The target is a bacterial ParB/Sulfiredoxin domain-containing protein.

Target sequence: MPVIDLAWHLDLPFWANGGKPFKVRPSAVAADRSRYPAQWERTMAADLRFALHARTRSTGQVVILDGIHRLLKASILGWPTVNVRLLTEADLDDIAIAAPR

Starting antibody Fv, with heavy and light chains each numbered sequentially: VH: QVQLQETGGGLVQPGGSMKISCVTSGFSFGLFNSSWVRQSPGKGLEWVAEIKTKSEDYTTYYAPSVKGRFTVSRDDSQNMVYLQMNNLRAEDTGIYYCAQNFHLRYFMEYWGQGTTVTVSS VL: DIVLTQTPLTLPVSPGQRATISCRASQSLLDGGLNDLNWYQQKPGQPPKLLVHAGTLLASGVPARFSGSGSGTDFTLTIHPVEPEDFATYYCQQYSKGLWTFGGGTKLEIK

Structure prediction before any mutation:
């Protein structure tokens, strides 16, 4: 799946700041790596061999449920595509969803 | 198909003003930072100005050689980037390229064919 | 501000040989384990074309005879073997804190 088609996730305030959730955009971490060293280290440590987990909305839009650090790393490294695994409703019942808006 | 076209170049007198434009299509322009890069025989490639995406508050940056004289702007609804050039000098003469980088990638991926600006008496 | 110094200014080589082009930065370009240093090829009448980014990563569709190496302040673009279509001007470029800088260029010429 093209990285550009998923990139809107990277501009949402997904990550915590000072213990408060949903404050930091992944794009802000890439823009100022020294300001967010823990998120940057996790990004660079991400293993791109593993597919991102996603669901499809009724509109057909693909929403990432897990793998935002992998998506950010792939974006920074210039990857044209990433592997995405679409989860079933049964899979979603077993997972607490902290999905981006 | 990705397309970039610069327009608005031409001849201008020293101290004059000119506005050049770049129209884009075939990619998600709103996800790209836009730069102007100029080239002259005496200087090679010189980055001039950049405007960031909406997610970075449309922040602008300028090379020291043009700061205070040039203004970069964009219209995401029209897929356009602009460069307003004031108080032009002979050293501003060159080919002006529109260059695009995806806002998380620090390399210029898409380039136009350029428009020539000539500053001469 | 960061200055990029390319050497040599002109590099005569024969097809089939190795070409080595240097770019030196006035400050380290290493930031969070990555070097924001790019290499471009430019032929007359054309815009620049990306070859290498992050110091060492080959851009999509670029032939494997191109490679980037180095870290921090000293970077090298290597072409081996040189092909007839590779005679062009090569620029290094850096990004840091909102500012882009190009090197002065190296013209690869037939020997």
């Amino acid at each position: 799946m093209p990285v550009i088609d998923l990139a809107w996730h990277l501009d949402l305030p997904f990550w915590a700041n000072g213990g408060k959730p949903f404050k930091v955009r992944p794009s802000a971490v890439a823009a100022d790596r020294s300001r967010y060293p823990a998120q940057w280290e996790r990004t660079m440590a991400a293993d791109l061999r593993f597919a991102l987990h996603a669901r499809t909305r009724s509109t057909g839009q693909v929403v990432i449920l897990d793998g935002i650090h992998r998506l950010l790393k792939a974006s920074i490294l210039g990857w044209p595509t990433v592997n995405v695994r679409l989860l079933t409703e049964a899979d979603l019942d077993d997972i607490a969803i902290a999905a981006p808006r | 198909q990705v397309q970039l076209q610069e327009t608005g170049g031409g001849l201008v007198q020293p101290g004059g003003s000119m506005k050049i434009s770049c129209v884009t299509s075939g990619f998600s322009f709103g996800l790209f930072n836009s730069s102007w890069v100029r080239q002259s025989p005496g200087k090679g490639l010189e980055w001039v100005a950049e405007i960031k995406t909406k997610s970075e508050d449309y922040t602008t940056y300028y090379a020291p050689s043009v700061k205070g004289r040039f203004t970069v702007s964009r219209d995401d609804s029209q897929n356009m980037v602009y460069l307003q050039m004031n108080n032009l000098r002979a050293e501003d003469t060159g080919i002006y390229y529109c260059a695009q980088n995806f806002h998380l990638r620090y390399f210029m991926e898409y380039w136009g064919q350029g428009t020539t600006v000539t500053v001469s008496s | 501000d960061i200055v990029l110094t390319q050497t040599p200014l002109t590099l005569p080589v024969s097809p089939g040989q190795r070409a080595t082009i240097s770019c030196r930065a006035s400050q380290s370009l290493l930031d969070g384990g990555l070097n924001d240093l790019n290499w471009y090829q430019q032929k007359p009448g054309q815009p620049p074309k990306l070859l290498v980014h992050a110091g060492t990563l080959l851009a999509s569709g670029v032939p494997a005879r191109f490679s980037g190496s180095g870290s921090g302040t000293d970077f090298t673009l290597t072409i081996h073997p040189v092909e007839p279509e590779d005679f062009a001007t090569y620029y290094c470029q850096q990004y840091s804190k909102g500012l882009w800088t190009f090197g002065g260029g190296t013209k690869l010429e037939i020997k």

All structures and effects described here come from computational prediction rather than measurement.

What does heavy H103K + light D31Q do? Heavy H103 in CDR-H3 hydrogen-bonds to target D11, while light D31 in CDR-L1 makes a salt bridge and a backbone hydrogen bond with target R33.

Prediction: Binding is essentially unchanged, so the starting design remains the running best. The lysine forms a salt bridge with target D11, while the glutamine trades the bridge to target R33 for packing. The effects may cancel.

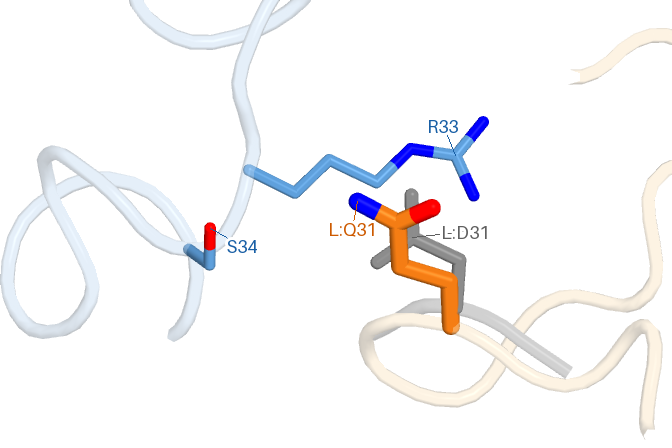
Light D31Q beside target R33 and S34, with the old side chain gray, the new one orange and target residues blue. Here and below, any dashes link polar atoms that lie close in one sampled model; only those that persist from model to model count as bonds in the text.

What if light D31N alone removes the charge that pairs with target R33?

Prediction: Binding stays about the same, and the mutation is not kept. Asparagine retains the backbone bond and rests against target R33, suggesting that this salt bridge is dispensable.

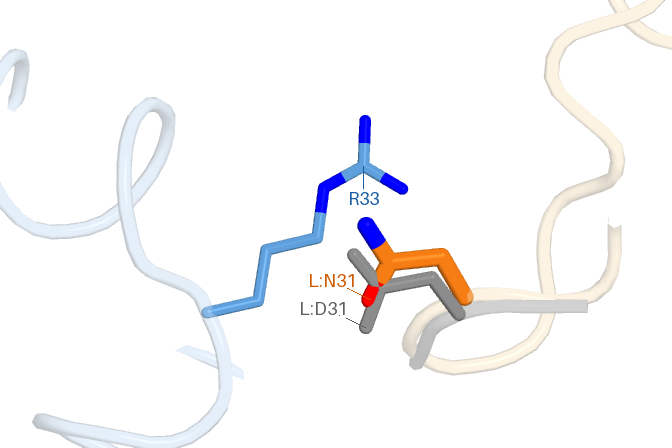
Light D31N beside target R33.

How does light G32D + W100Y fare? Light G32 in CDR-L1 has a backbone hydrogen bond to target W40, and light W100 in CDR-L3 has no consistent target contact.

Prediction: Binding is greatly reduced, and the starting design stays. The complex cannot be placed reliably, so contacts offer no explanation.

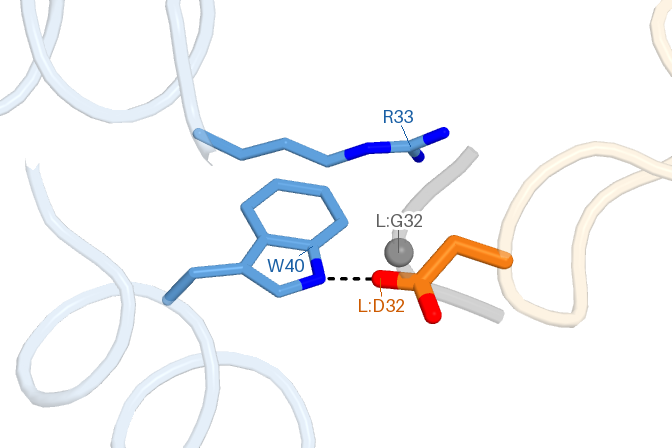
Light G32D with target R33 and W40.

What follows from heavy F102Y + light L57S? Heavy F102 in CDR-H3 lies against target I4 and A7, while light L57 in CDR-L2 grazes target L77.

Prediction: The pair reduces binding and is dropped. Both mutations add polarity near nonpolar residues, but without a dependable structure the cause is uncertain.

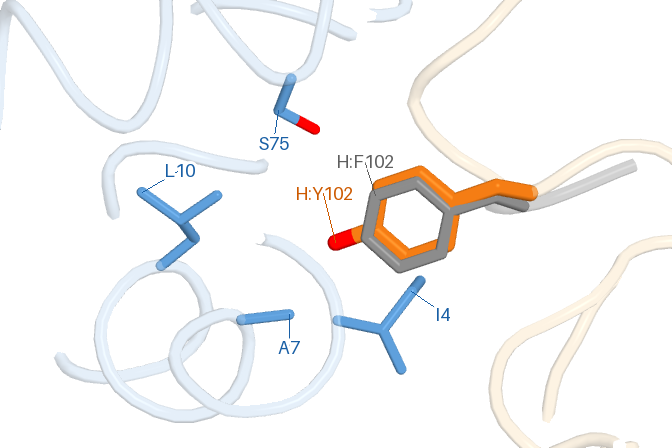
Heavy F102Y among target I4, A7, L10 and S75.

What about heavy H103Y + light D31W? These replace the histidine bonded to target D11 and the aspartate paired with target R33.

Prediction: Binding is improved, making this the running best. The tyrosine hydrogen-bonds to target D11 and packs against it and target S27. The tryptophan covers target D32 and R33, retaining the backbone bond. Added aromatic packing may outweigh hydrogen bonds lost at heavy S55 and Y106, though neither mutation is tested alone.

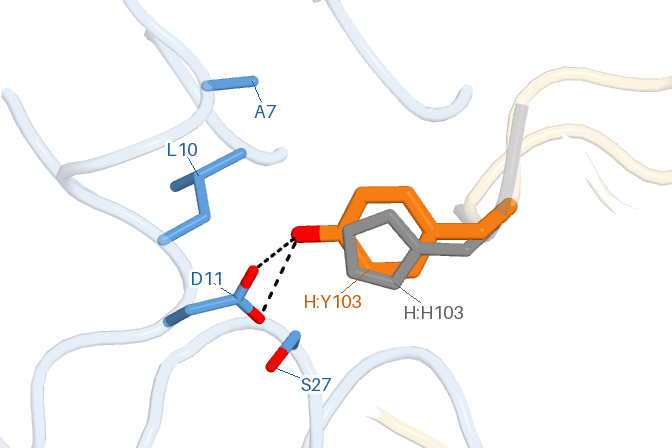
Heavy H103Y with target A7, L10, D11 and S27.

Does heavy S28I + L104I change anything? Heavy S28 in CDR-H1 brushes target I4, and heavy L104 in CDR-H3 sits against target L10 and S27.

Prediction: Binding is effectively unchanged, and neither mutation is carried forward. Heavy I28 packs against target I4, while heavy I104 meets target S27, A30 and S75, apparently a comparable fit.

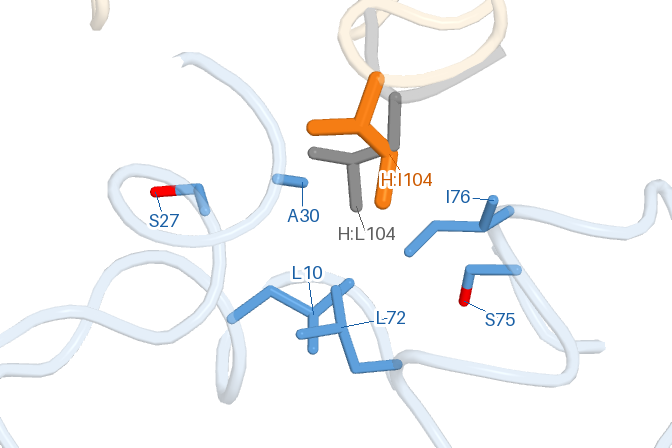
Heavy L104I among target L10, S27, A30 and S75.

What happens with light G32R, which replaces the glycine bonded to target W40?

Prediction: There is little change in binding, so glycine stays. Arginine preserves the backbone bond, lies against target R33 and W40, and forms a salt bridge with target E41. The contacts do not explain the lack of benefit.

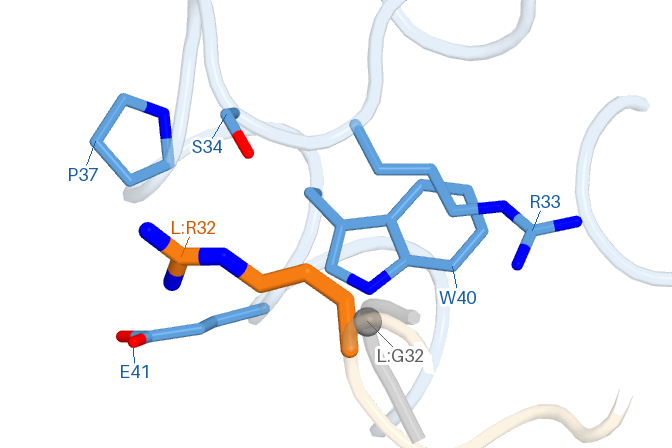
Light G32R near target R33, W40 and E41.

How about heavy E56S, at a CDR-H2 position with no lasting target contact?

Prediction: Binding is about the same, and the running best stands. Serine also makes no steady contact, which probably explains the result.

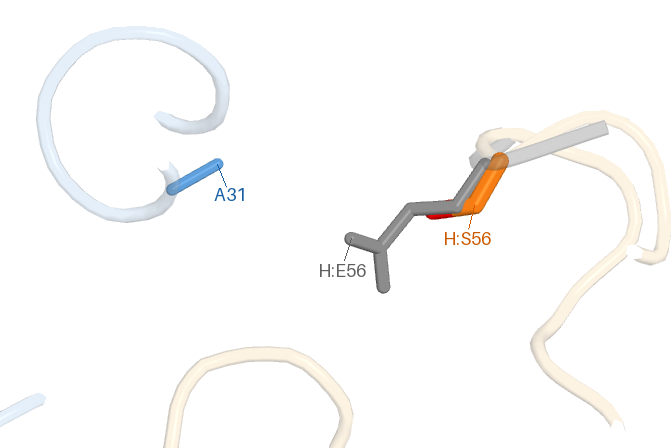
Heavy E56S near target A31.

What is the effect of heavy Y106R? This CDR-H3 tyrosine now only skims target A30, A31 and R33.

Prediction: The mutation improves binding and joins the running best. Arginine hydrogen-bonds to the backbone of target A30 and A31 and packs along target R33. Heavy L104 also gains contact with target L72 and S75. Arginine's long reach and hydrogen-bond donors suit backbone carbonyls, which likely offsets the nearby positive charge of target R33.

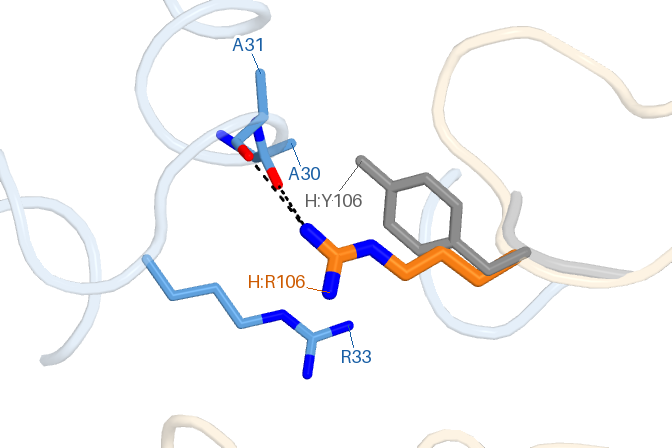
Heavy Y106R beside target A30, A31 and R33.

Where does heavy Y103Q + R106D lead? The tyrosine contacts target D11 and S27, and the arginine bonds to the backbone of target A30 and A31.

Prediction: Binding is sharply reduced, and both mutations are discarded. No reliable arrangement emerges. An aspartate side chain cannot donate the bonds arginine made, but the glutamine may contribute too.

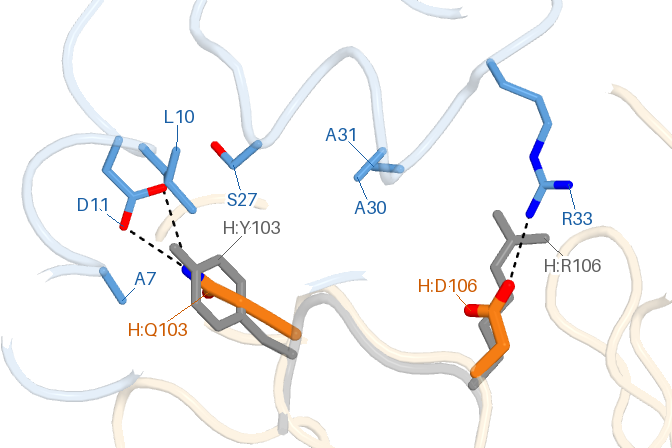
Heavy Y103Q + R106D with target D11, S27, A30, A31 and R33.

What comes of heavy S28R + L104F? The serine lightly touches target I4, while the leucine nestles among target L10, S27, L72 and S75.

Prediction: Reduced binding leaves the running best in place. The arginine meets target I4, and the phenylalanine adds target A30 and I76 to leucine's contacts. However, heavy S55 and R106 lose hydrogen bonds to target R25 and A30, respectively. The larger ring may displace its neighbours.

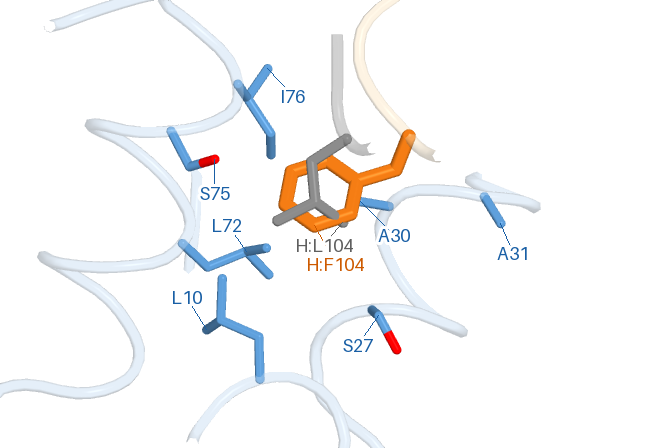
Heavy L104F among target L10, S27, A30, L72, S75 and I76.

What does heavy F107P do, replacing a CDR-H3 ring that rests on target G78?

Prediction: It reduces binding, so phenylalanine is retained. Proline makes no stable contact, heavy R105 loses its bond to the backbone of target W79, and heavy L104 leaves target L10. Proline's constrained backbone may reshape the loop.

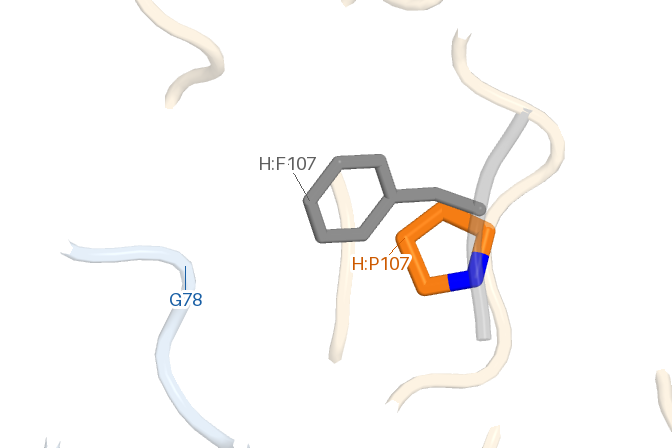
Heavy F107P beside target G78.

How does heavy E56M + light W31D compare? The glutamate just reaches target A31, and the tryptophan has packing and a backbone bond with target R33.

Prediction: Binding is improved, and this design becomes the running best. Methionine settles against target S27 and A31, while the restored aspartate keeps both kinds of contact with target R33. A flexible nonpolar chain plausibly suits those small residues, although the two mutations cannot be credited separately.

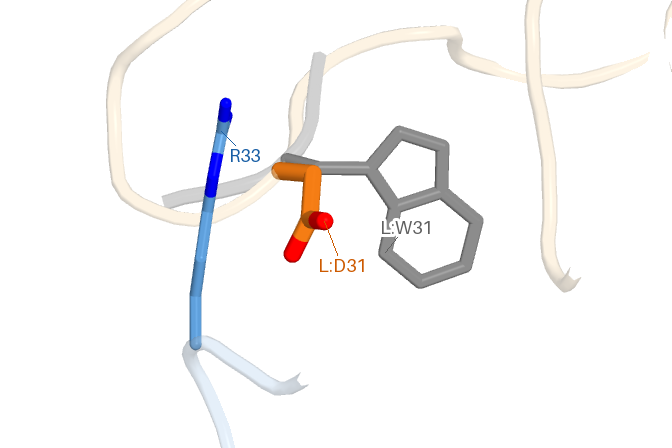
Light W31D beside target R33.

What about light L34Y + L57R? Light L34 in CDR-L1 lies on target W40, M44 and L77, and light L57 also contacts target L77.

Prediction: Binding is reduced, and the pair is set aside. Both new residues reach target L77, but the tyrosine misses target M44. Light D36 loses its salt bridge to target R33, and light H53 its bond to the backbone of target L77. Larger polar groups may fit this hydrophobic patch poorly.

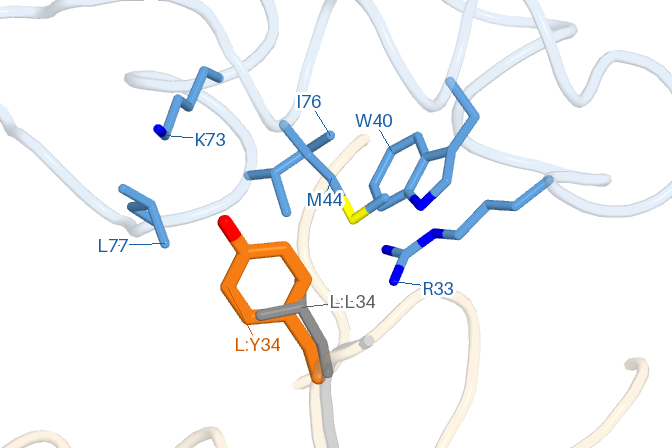
Light L34Y with target R33, W40, M44 and L77.

What results from heavy R105Q + light G32D? Heavy R105 in CDR-H3 bonds to the backbone of target S75 and W79 and touches target G78, while light G32 bonds to target W40.

Prediction: A large reduction in binding rules this design out. Glutamine retains only the bond to target S75. Aspartate keeps the backbone bond and packs against target R33 and W40. Glutamine's shorter reach may matter, but light G32D also appeared in an earlier large predicted loss.

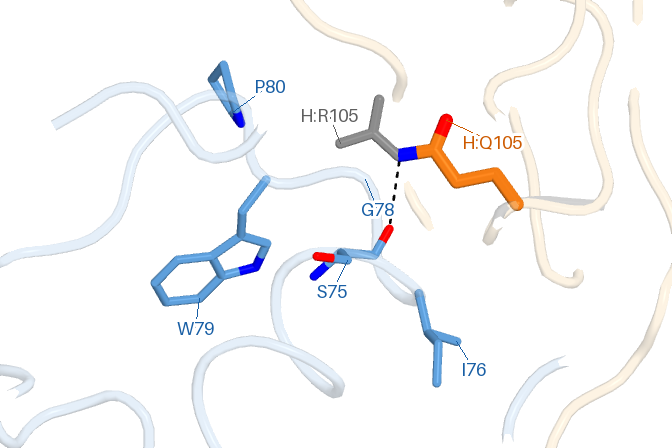
Heavy R105Q near target S75, G78 and W79.

How does heavy Y103Q + light D31N perform? The tyrosine packs and hydrogen-bonds with target D11, and the aspartate has packing and a backbone bond with target R33.

Prediction: This pair reduces binding and is not adopted. Both positions keep their hydrogen bonds but lose their packing, suggesting that close surface contact matters too.

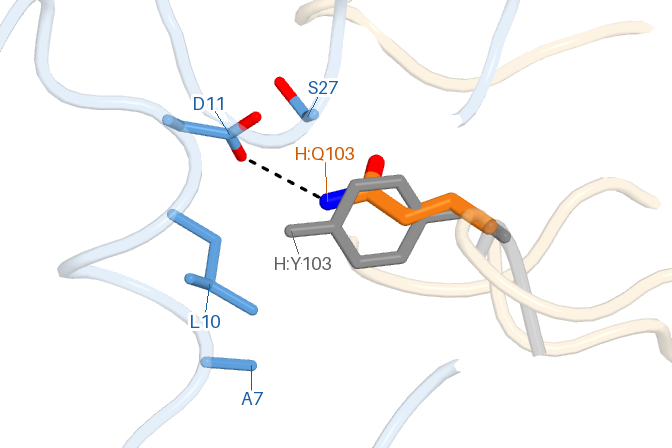
Heavy Y103Q with target A7, L10, D11 and S27.

What happens with light G32A + L34F? The glycine bonds to target W40, and the leucine covers target W40, M44 and L77.

Prediction: Binding is reduced, and the running best holds. Those contacts persist, and alanine adds packing against target R33 and W40, so the contacts leave the loss unexplained.

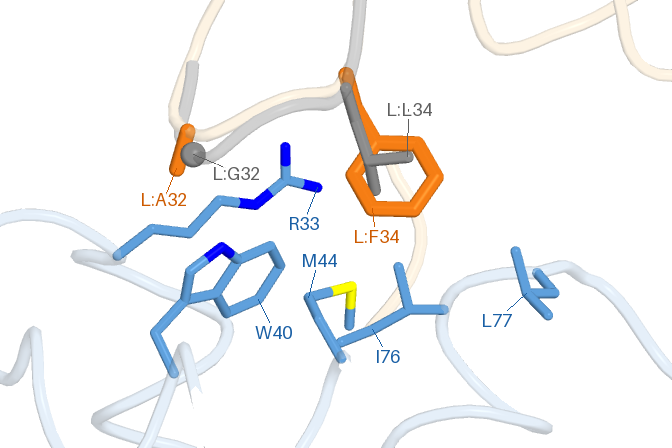
Light G32A + L34F among target R33, W40, M44 and L77.

What does heavy L104G + light L34Y bring? The heavy leucine contacts target L10, S27, L72 and S75, and the light one target W40, M44 and L77.

Prediction: Binding is greatly reduced, and neither mutation is kept. Glycine makes only glancing contacts, and although tyrosine adds target I76, light D36 again loses its salt bridge. The space vacated by the heavy leucine is a likely cost, with the tyrosine possibly adding to it.

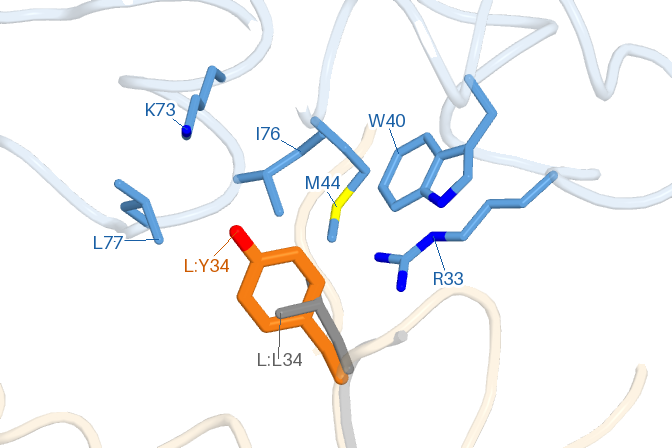
Light L34Y with target W40, M44, I76 and L77.

The overall best design carries heavy E56M + H103Y + Y106R, with the light chain back at its starting sequence. Its predicted binding is greatly improved over the start, and its interface is modelled with confidence.

Final sequence: VH: QVQLQETGGGLVQPGGSMKISCVTSGFSFGLFNSSWVRQSPGKGLEWVAEIKTKSMDYTTYYAPSVKGRFTVSRDDSQNMVYLQMNNLRAEDTGIYYCAQNFYLRRFMEYWGQGTTVTVSS VL: DIVLTQTPLTLPVSPGQRATISCRASQSLLDGGLNDLNWYQQKPGQPPKLLVHAGTLLASGVPARFSGSGSGTDFTLTIHPVEPEDFATYYCQQYSKGLWTFGGGTKLEIK

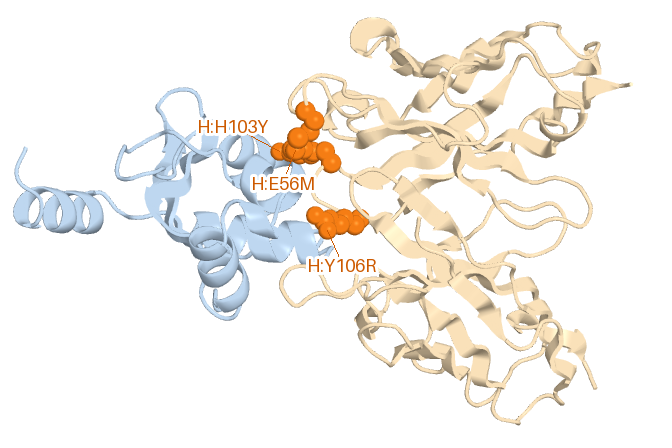
The final complex, with the target pale blue, the binder pale orange and heavy E56M + H103Y + Y106R as orange spheres.

Against this target, the predictions favor a CDR-H3 that combines packing with hydrogen bonds to the target backbone. That means arginine at heavy 105 for target S75 and W79, and at heavy 106 for target A30, the latter being the only gain shown by a single mutation. They also favor tyrosine at heavy 103 against target D11, leucine or isoleucine at heavy 104, and phenylalanine at heavy 102 and 107 against target I4 and G78.

Around that loop, the preferred design places methionine at heavy 56 over target S27 and A31, leucine at light 34 on target W40, M44 and L77, and aspartate at light 36 opposite target R33. Light 31 accepts several side chains while keeping its backbone bond.

The predictions disfavor proline at heavy 107. On the less certain evidence of paired mutations, they also argue against glycine or phenylalanine at heavy 104, glutamine at heavy 103 or 105, aspartate at heavy 106 or light 32, aromatic rings at light 34 and polar residues at light 57. Extra contacts alone do not ensure better predicted binding, especially when neighbouring hydrogen bonds or salt bridges are lost.